# Shaping a minibinder around a carrier domain's serine

A serine, set where a loop enters a helix, is the landmark of this site on a carrier domain-containing protein from Cystobacterineae. Beside it lies a largely hydrophobic surface with acidic residues at its edges. All structures and binding effects described here were computed estimates, and only experiments could confirm them.

Target sequence: MITMGTQAEKAGAANEVVDKLRQVVLEVLKLDISPRELSGDTNLYELGLESLNVVVLLTSIEKAFDIVIDVEDLSADLFSRWDDLAAFVESKVNGR

Starting minibinder, 73 residues: PPSEELRIKLKEFKELLIHNRKQMRELYELLQAEGVGPEEAERMMKLLMFFQNLEIYEAAQEIADLEDDDDDQ

In silico complex, binder last:
């Protein structure tokens, strides 16, 4: 039986990952917006993500979370929906 | 003759290619200046090329879609 404390800990850890990811993205893209605007269907390409700064973003994510992101894990859609990027990073953090 | 929308997209595509080439040179020069090892440098160049190719693919698809619409009549 999953206890309330265990589920709360997983939800808290997931929120911590997403909050940290928000800070990394805001810093790399030099955005002056509320972190809450990075949510749901937010498309990072519309916020100025491009080929050079996405390299900086990916390496910053790797450093911030101590994970490895392989080119084979990447797709065009990864940065077109915030929820997809967040789920990807959570998956990498949890499966390291 | 191509439509105005198509002409704009072709110009933007040319500018994208010029911009992407400049980005590649800038990253290469940065990696050399920082003394990044050859394996990590190759990895970062591959990441850049992956995302540049996505931009190129999307731009090319928009142009192809416009050309197909123009060819109907």
């Amino acid at each position: 039986m999953i206890t309330m404390g265990t589920q709360a800990e997983k939800a808290g850890a997931a929120n911590e990952v997403v909050d940290k990811l928000r800070q990394v993205v805001l810093e790399v893209l030099k955005l002056d917006i509320s972190p809450r605007e990075l949510s749901g269907d937010t498309n990072l390409y519309e916020l100025g993500l491009e080929s050079l700064n996405v390299v900086v973003l990916l390496t910053s994510i790797e450093k911030a979370f101590d994970i490895v992101i392989d080119v084979e894990d990447l797709s065009a859609d990864l940065f077109s929906r915030w929820d997809d990027l967040a789920a990807f990073v959570e998956s990498k953090v949890n499966g390291r | 003759p191509p439509s105005e929308e198509l002409r704009i997209k072709l110009k933007e595509f040319k500018e994208l290619l010029i911009h992407n080439r400049k980005q590649m040179r800038e990253l290469y020069e940065l990696l050399q200046a920082e003394g990044v090892g050859p394996e990590e440098a190759e990895r970062m160049m591959k990441l850049l090329m992956f995302f540049q190719n996505l931009e190129i693919y999307e731009a090319a698809q928009e142009i192809a879609d416009l050309e197909d619409d123009d060819d109907d009549q």

In the starting model, the binder's second helix made most of the contacts. Its Glu55 hydrogen-bonded to the landmark serine, target Ser51, and its Arg43 formed a salt bridge with target Glu62. Binder Met44, Leu47, Leu48, Phe50, Phe51 and Leu54 lined the surface in between and alongside, while Leu27 reached target Leu52 from the first helix. Each mutant was built on the current lead, the best design up to that point, and compared with it.

## The serine loop and the neighboring helical face

Histidine in place of binder Gln23 was predicted to leave binding about where it was. The glutamine had only grazed target Glu50, Ser51 and Leu52, whereas the histidine rested against Glu50 and Leu52 and hydrogen-bonded to Ser51. Binder Glu26 also settled against Leu52, but Glu55 lost its bond to the serine. Trading one hydrogen bond for another may explain the tie, and the substitution was not kept.

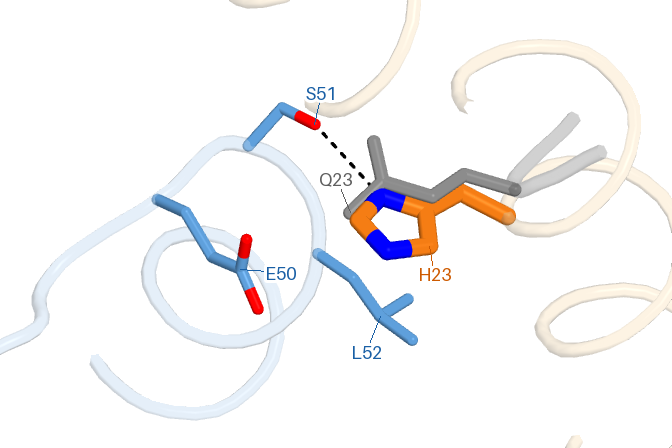
Histidine in place of Gln23 near target Glu50, Ser51 and Leu52, with old side chains gray, new ones orange and target residues blue. Here and below, any dashes link polar atoms that lie close in one sampled model; the text follows the consensus of the predictions, so the two can differ.

The mutant with threonine in place of His19 and arginine in place of Leu27, Leu47 and Phe50 was expected to lose affinity. Binder His19 had made no lasting contact, but Leu27 had covered target Leu52, Leu47 had met Val71, and Phe50 had touched Val71 and Leu74. The mutant could not be placed reliably. Putting charges against these nonpolar residues was a plausible cause, though no single substitution could be blamed.

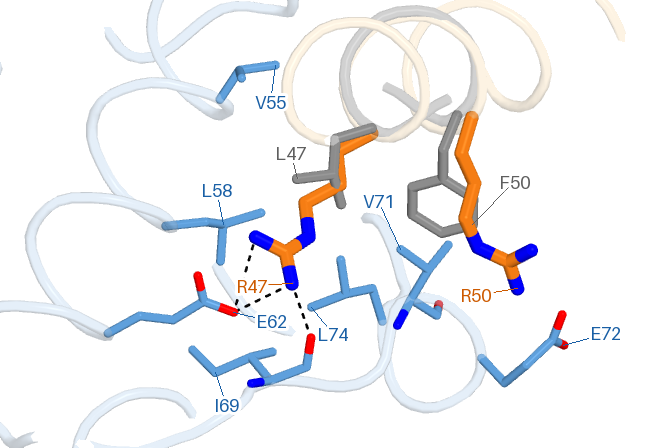
Arginine in place of Leu47 and Phe50, with target Val55, Leu58, Glu62, Ile69, Val71 and Leu74.

With valine in place of Glu5, isoleucine in place of Glu26, leucine in place of Met44 and valine in place of Phe50, there was reason to expect neither stronger nor weaker binding. Binder position 5 stayed clear of the target, Ile26 leaned more firmly on target Leu52, and Leu44 retained the methionine's contacts with Val55 and Thr59. The small Val50, however, lost target Leu74 and scarcely reached Val71. Gains and losses may have cancelled, and the starting design remained the current lead.

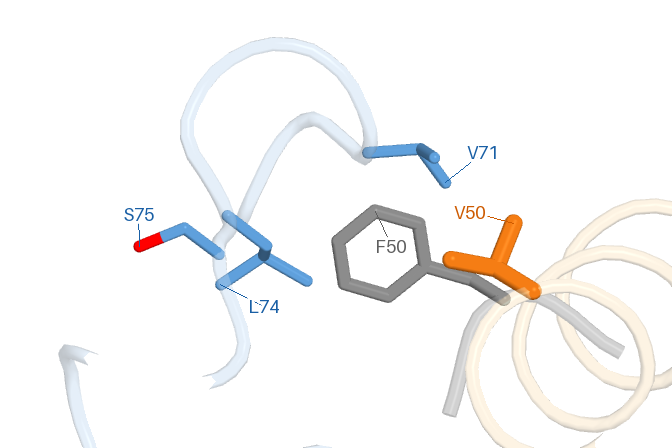
Valine in place of Phe50, beside target Val71, Leu74 and Ser75.

Lysine in place of Arg43, together with proline in place of Phe51 and Glu55, shifted predicted binding unfavorably. No dependable pose emerged. Lysine preserved the charge that had paired with target Glu62, but the prolines removed the bond to target Ser51 and a ring that had touched Ser51, Val54, Leu58, Leu74 and Phe79. Proline also lacks the backbone hydrogen that a helix relies on, so the second helix itself may have suffered.

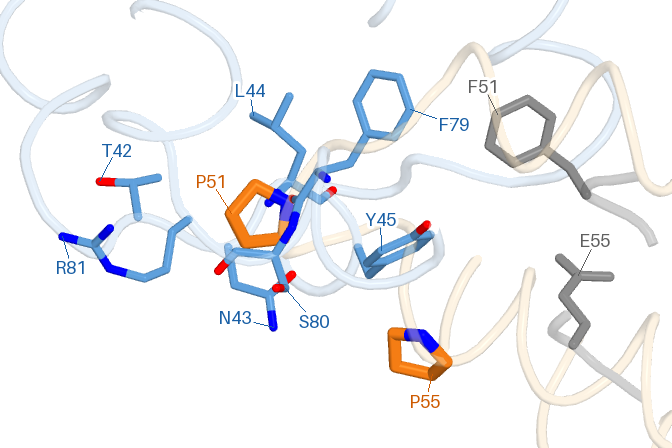
Proline in place of Phe51 and Glu55, overlaid on the earlier pose, with target Leu44, Tyr45, Phe79 and Ser80.

When glutamate was introduced in place of Gln23 and Gln52, with tyrosine in place of Leu47, computed binding stayed about the same. Both glutamines had brushed the target's Ser51 region, and the leucine had contacted target Val71. Because the mutant's pose was uncertain, the tie said little about whether the new side chains fitted. They were not carried forward.

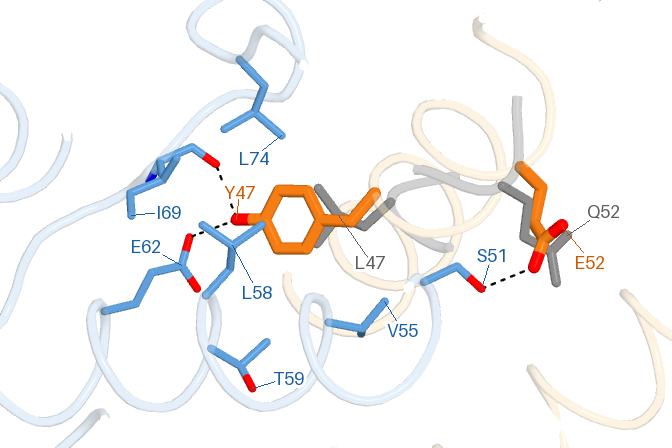
Tyrosine in place of Leu47 and glutamate in place of Gln52, with target Ser51, Val55, Leu58, Glu62 and Leu74.

For the binder carrying aspartate in place of Glu26, modelled association was on par with the current lead. The glutamate had hardly touched target Leu52, so shortening it presumably sacrificed little. This pose was also too uncertain to interpret, and the lead stood.

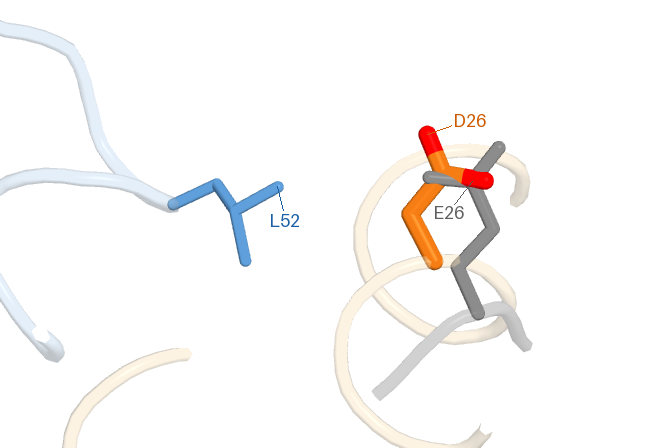
Aspartate in place of Glu26, near target Leu52.

## The middle of the second helix and the target's Leu74 loop

Methionine in place of Leu48, glutamate in place of Phe50 and glutamine in place of Glu55 together improved predicted binding. Binder Met48 kept the leucine's contacts with target Ser51 and Val55 and extended to Leu52. Binder Glu50 still lay against target Val71 and Leu74, probably through the nonpolar stem of its side chain. Gln55 gave up the hydrogen bond to target Ser51, but binder Gln52 took it over.

Elsewhere, binder Gln23 bonded to the backbone of target Leu52, and Phe51 exchanged target Leu58 and Leu74 for Tyr45. The interface had rearranged, and the credit could not be divided among the substitutions. This mutant became the current lead.

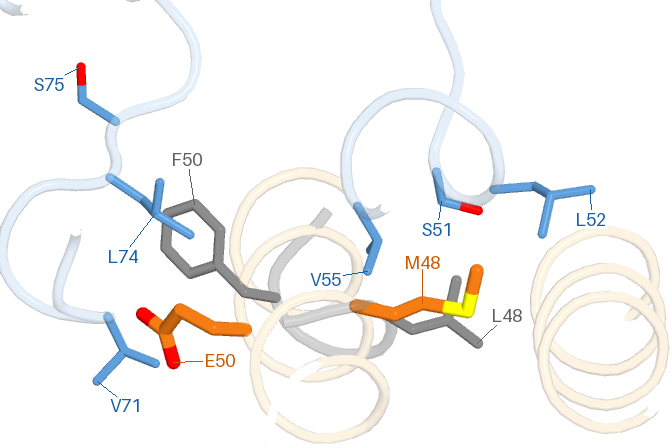
Methionine in place of Leu48 and glutamate in place of Phe50, with target Ser51, Leu52, Val55, Val71 and Leu74.

The mutant with proline in place of Leu54 was predicted to lose a great deal of affinity. In the current lead, this binder leucine rested on target Leu74 and Ser75, and without it no reliable pose was found. Either lost packing or a distorted helix could have been responsible.

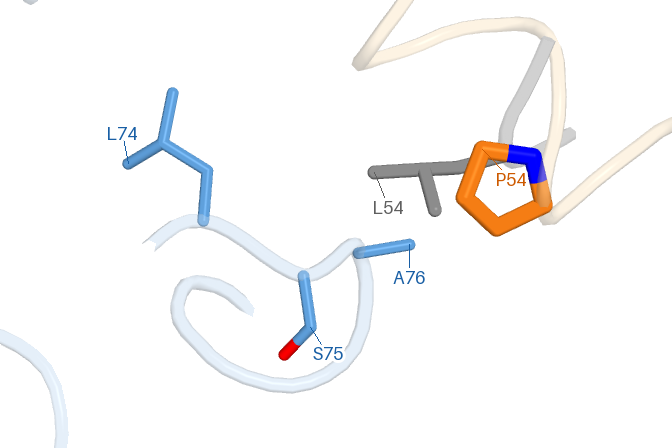
Proline in place of Leu54, facing target Leu74, Ser75 and Ala76.

With alanine in place of Leu54, there was reason to expect much weaker binding, again without a trustworthy pose. Alanine suits helices well, so backbone distortion could hardly account for both results. The simpler inference was that this position needed enough nonpolar bulk to reach the target's Leu74 loop. The leucine stayed.

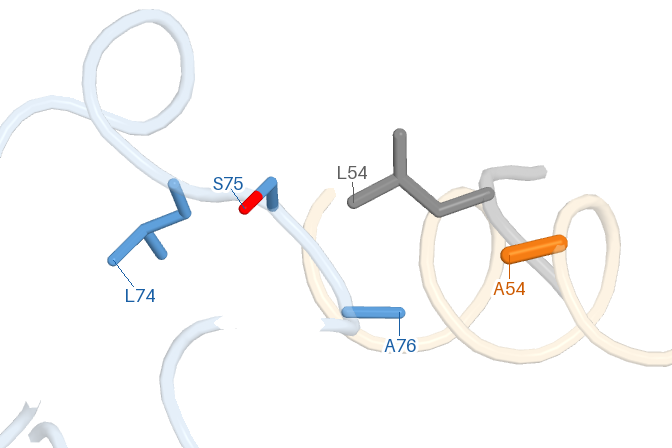
Alanine in place of Leu54, facing target Leu74, Ser75 and Ala76.

Leucine in place of Phe51 moved computed binding sharply in the unfavorable direction. The binder's ring had nestled among target Tyr45, Glu50, Ser51, Val54 and Phe79, while the mutant had no well-defined placement. Hydrophobicity alone seemed insufficient, perhaps because leucine lacks the reach and flat face needed beside the target's aromatic residues. The phenylalanine was retained.

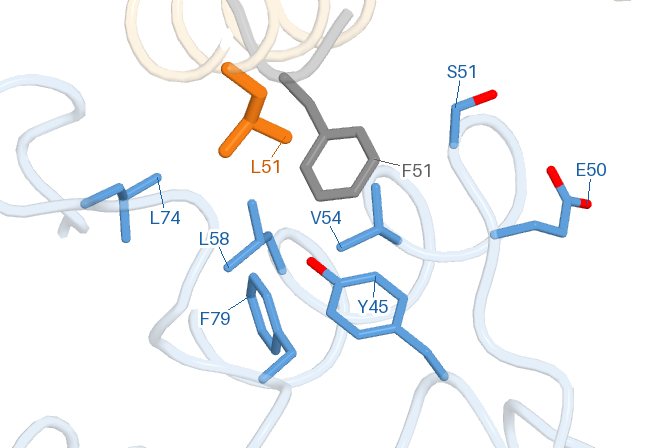
Leucine in place of Phe51, with target Tyr45, Glu50, Ser51, Val54 and Phe79.

## The rim at Leu52 and the surface around Tyr45

When isoleucine was introduced in place of Glu26, predicted binding improved. A charged side chain that had skimmed target Leu52 gave way to a nonpolar one that sat against it. Burying that leucine apparently outweighed the loss of binder Gln23's bond to its backbone. The same substitution had appeared in an earlier tie, where its companions or the different background may have masked it. This mutant became the current lead.

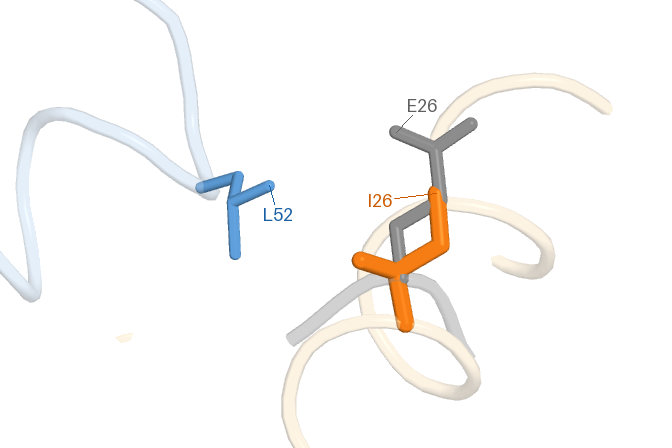
Isoleucine in place of Glu26, next to target Leu52.

For the binder carrying histidine in place of Gln23, isoleucine in place of Leu54, leucine in place of Glu58 and alanine in place of Glu67, modelled association was favored over the current lead. His23 preserved a hydrogen bond to target Glu50, added one to Ser51 and touched Leu52, although binder Leu27 let go of Leu52. Ile54 extended its coverage from target Leu74 and Ser75 to Ala76, and Leu58 packed against Ala76 where the glutamate had barely reached. Ala67 made no stable contact.

Fuller coverage of both loops probably helped, but the contributions were not separated, and the histidine alone had been neutral in the starting design. All four substitutions entered the new lead.

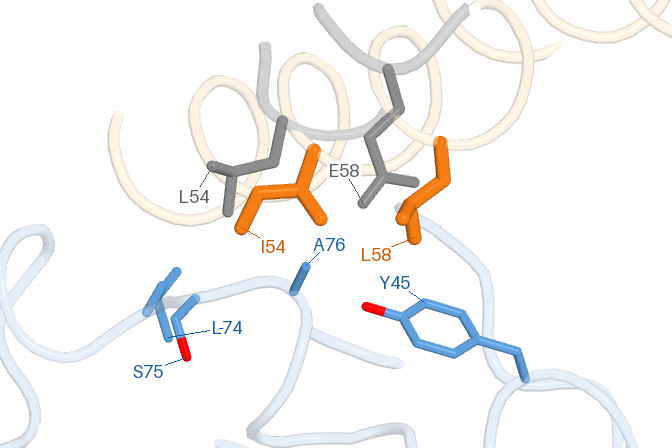
Isoleucine in place of Leu54 and leucine in place of Glu58, with target Tyr45, Leu74, Ser75 and Ala76.

Lysine in place of Phe51 severely impaired predicted binding and left the pose unresolved. By then the ring touched target Leu49 as well as Tyr45, Glu50, Ser51, Val54 and Phe79. Burying a charge there would be costly, but since uncharged leucine had also fared badly, losing the ring was the likelier common cause. The lead was unchanged.

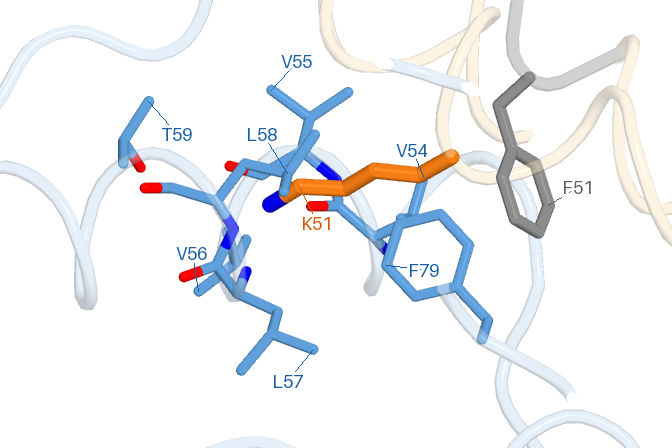
Lysine in place of Phe51, overlaid on the earlier pose, with target Val54, Val55, Leu58 and Phe79.

The mutant with glutamine in place of Arg43, methionine in place of Glu50, leucine in place of Phe51 and lysine in place of Gln52 was expected to lose much of its affinity. It had no convincing pose. The replaced residues had supplied the salt bridge to target Glu62, packing against Val71 and Leu74, the aromatic contacts and a hydrogen bond to Ser51. Leucine at position 51 had been very damaging alone, so little could be concluded about the other substitutions, and none was kept.

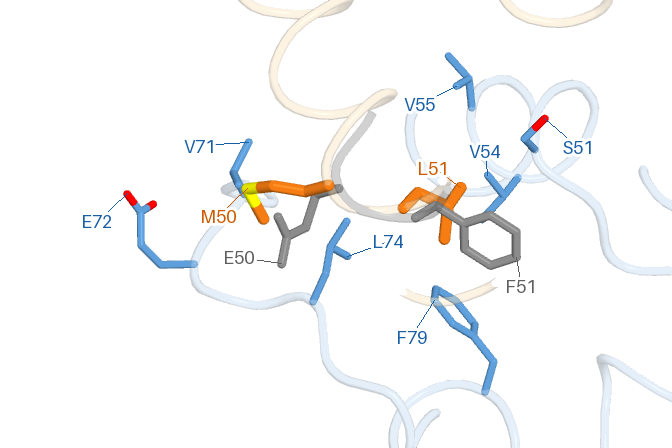
Leucine in place of Phe51 and methionine in place of Glu50, overlaid on the earlier pose, with target Ser51, Val54, Val71, Leu74 and Phe79.

## The target helix from Val55 to Glu62

With alanine in place of Met44, there was reason to expect weaker binding. The binder's methionine had spanned target Val55 and Thr59, whereas alanine lost Thr59 and only just met Val55. The short side chain probably left that patch poorly covered, and it was not adopted.

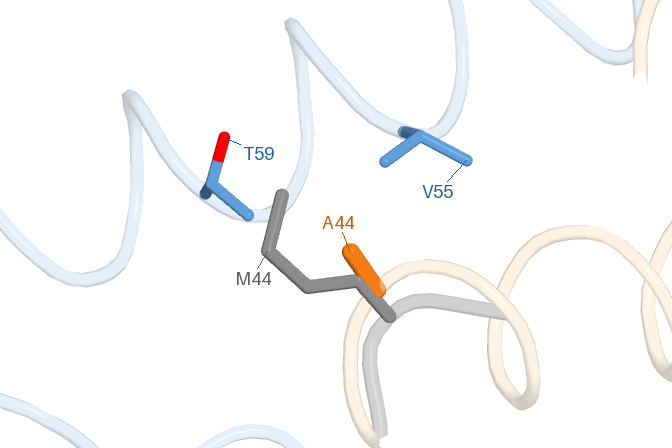
Alanine in place of Met44, opposite target Val55 and Thr59.

Histidine in place of Arg43, aspartate in place of Gln55 and phenylalanine in place of Leu58 jointly shifted modelled binding unfavorably. His43 still touched target Glu62, but a hydrogen bond replaced the salt bridge. Asp55 grazed target Tyr45 instead of Glu50 and Ser51, and Phe58 stayed on Ala76. Binder Leu47 gained target Leu58, while binder Leu27 lost Val55. The missing charge pair was a reasonable but unisolated explanation, and the current lead held.

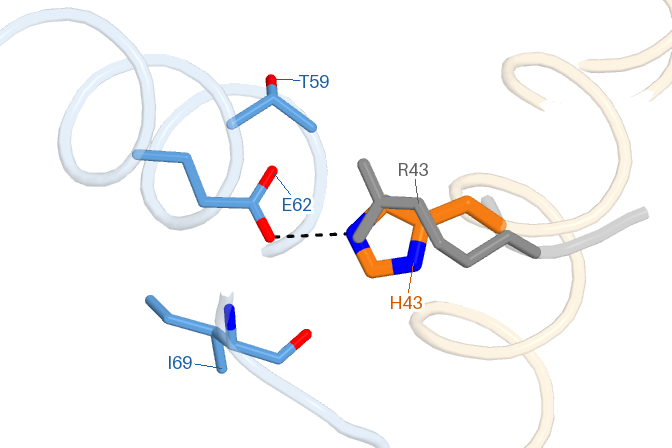
Histidine in place of Arg43, with target Thr59, Glu62 and Ile69.

When leucine was introduced in place of Met44, computed binding improved. Both side chains touched target Val55 and Thr59, so the contacts did not explain the gain. Leucine may have offered the bulk that alanine lacked with less flexibility to lose than methionine. Like Ile26, it had earlier been part of a neutral combination, and this time it was kept.

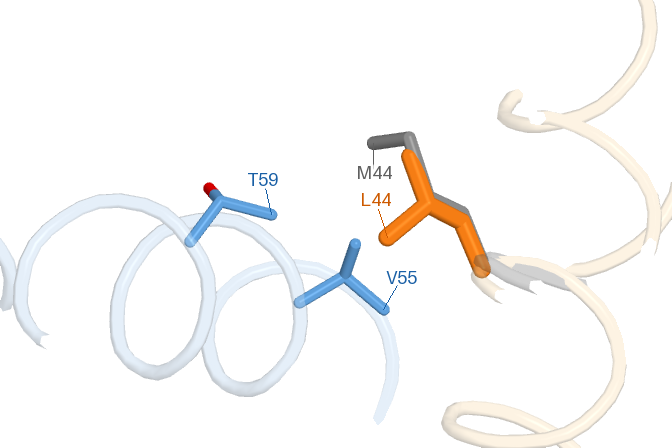
Leucine in place of Met44, opposite target Val55 and Thr59.

## The assembled interface

That mutant was the best design overall, with a confidently modelled interface and far better predicted binding than the start. It carried His23, Ile26, Leu44, Met48, Glu50, Ile54, Gln55, Leu58 and Ala67 as substitutions.

Final minibinder: PPSEELRIKLKEFKELLIHNRKHMRILYELLQAEGVGPEEAERLMKLMMEFQNIQIYLAAQEIADLADDDDDQ

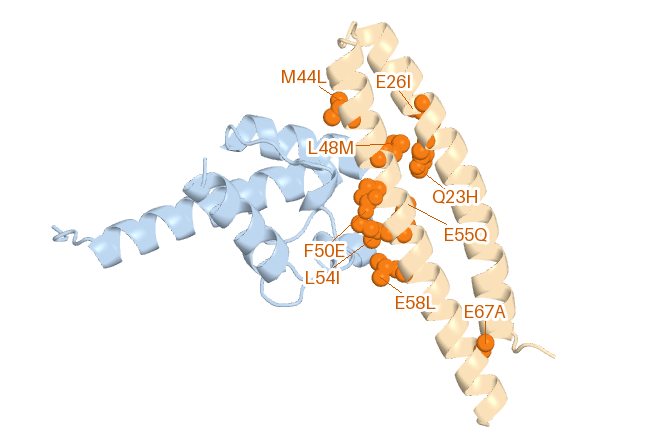
The final complex, with the target pale blue, the binder pale orange and side chains that differ from the start shown as orange spheres.

The predictions favored a hydrophobic face on the second helix, anchored by binder Phe51 among target Tyr45, Val54 and Phe79. They favored a sizeable aliphatic side chain at binder position 54 against the Leu74 loop, leucine at 44 over target Val55 and Thr59, and isoleucine at 26 on target Leu52. Binder Leu27, Leu47, Met48 and Leu58 completed the nonpolar surface, although their individual contributions were not tested. Position 50 did not appear to need a ring.

The favored design also gave the target's polar residues partners. Binder Asn20, His23 and Gln52 hydrogen-bonded to target Ser51, and His23 also bonded to target Glu50. Binder Arg43 paired with target Glu62 and bonded to the backbone of Ile69.

The predictions argued most clearly against leucine or lysine at binder position 51, alanine or proline at 54, and alanine at 44. Evidence from combined substitutions also suggested avoiding arginines across the hydrophobic face, further prolines in the second helix and loss of the Arg43 salt bridge.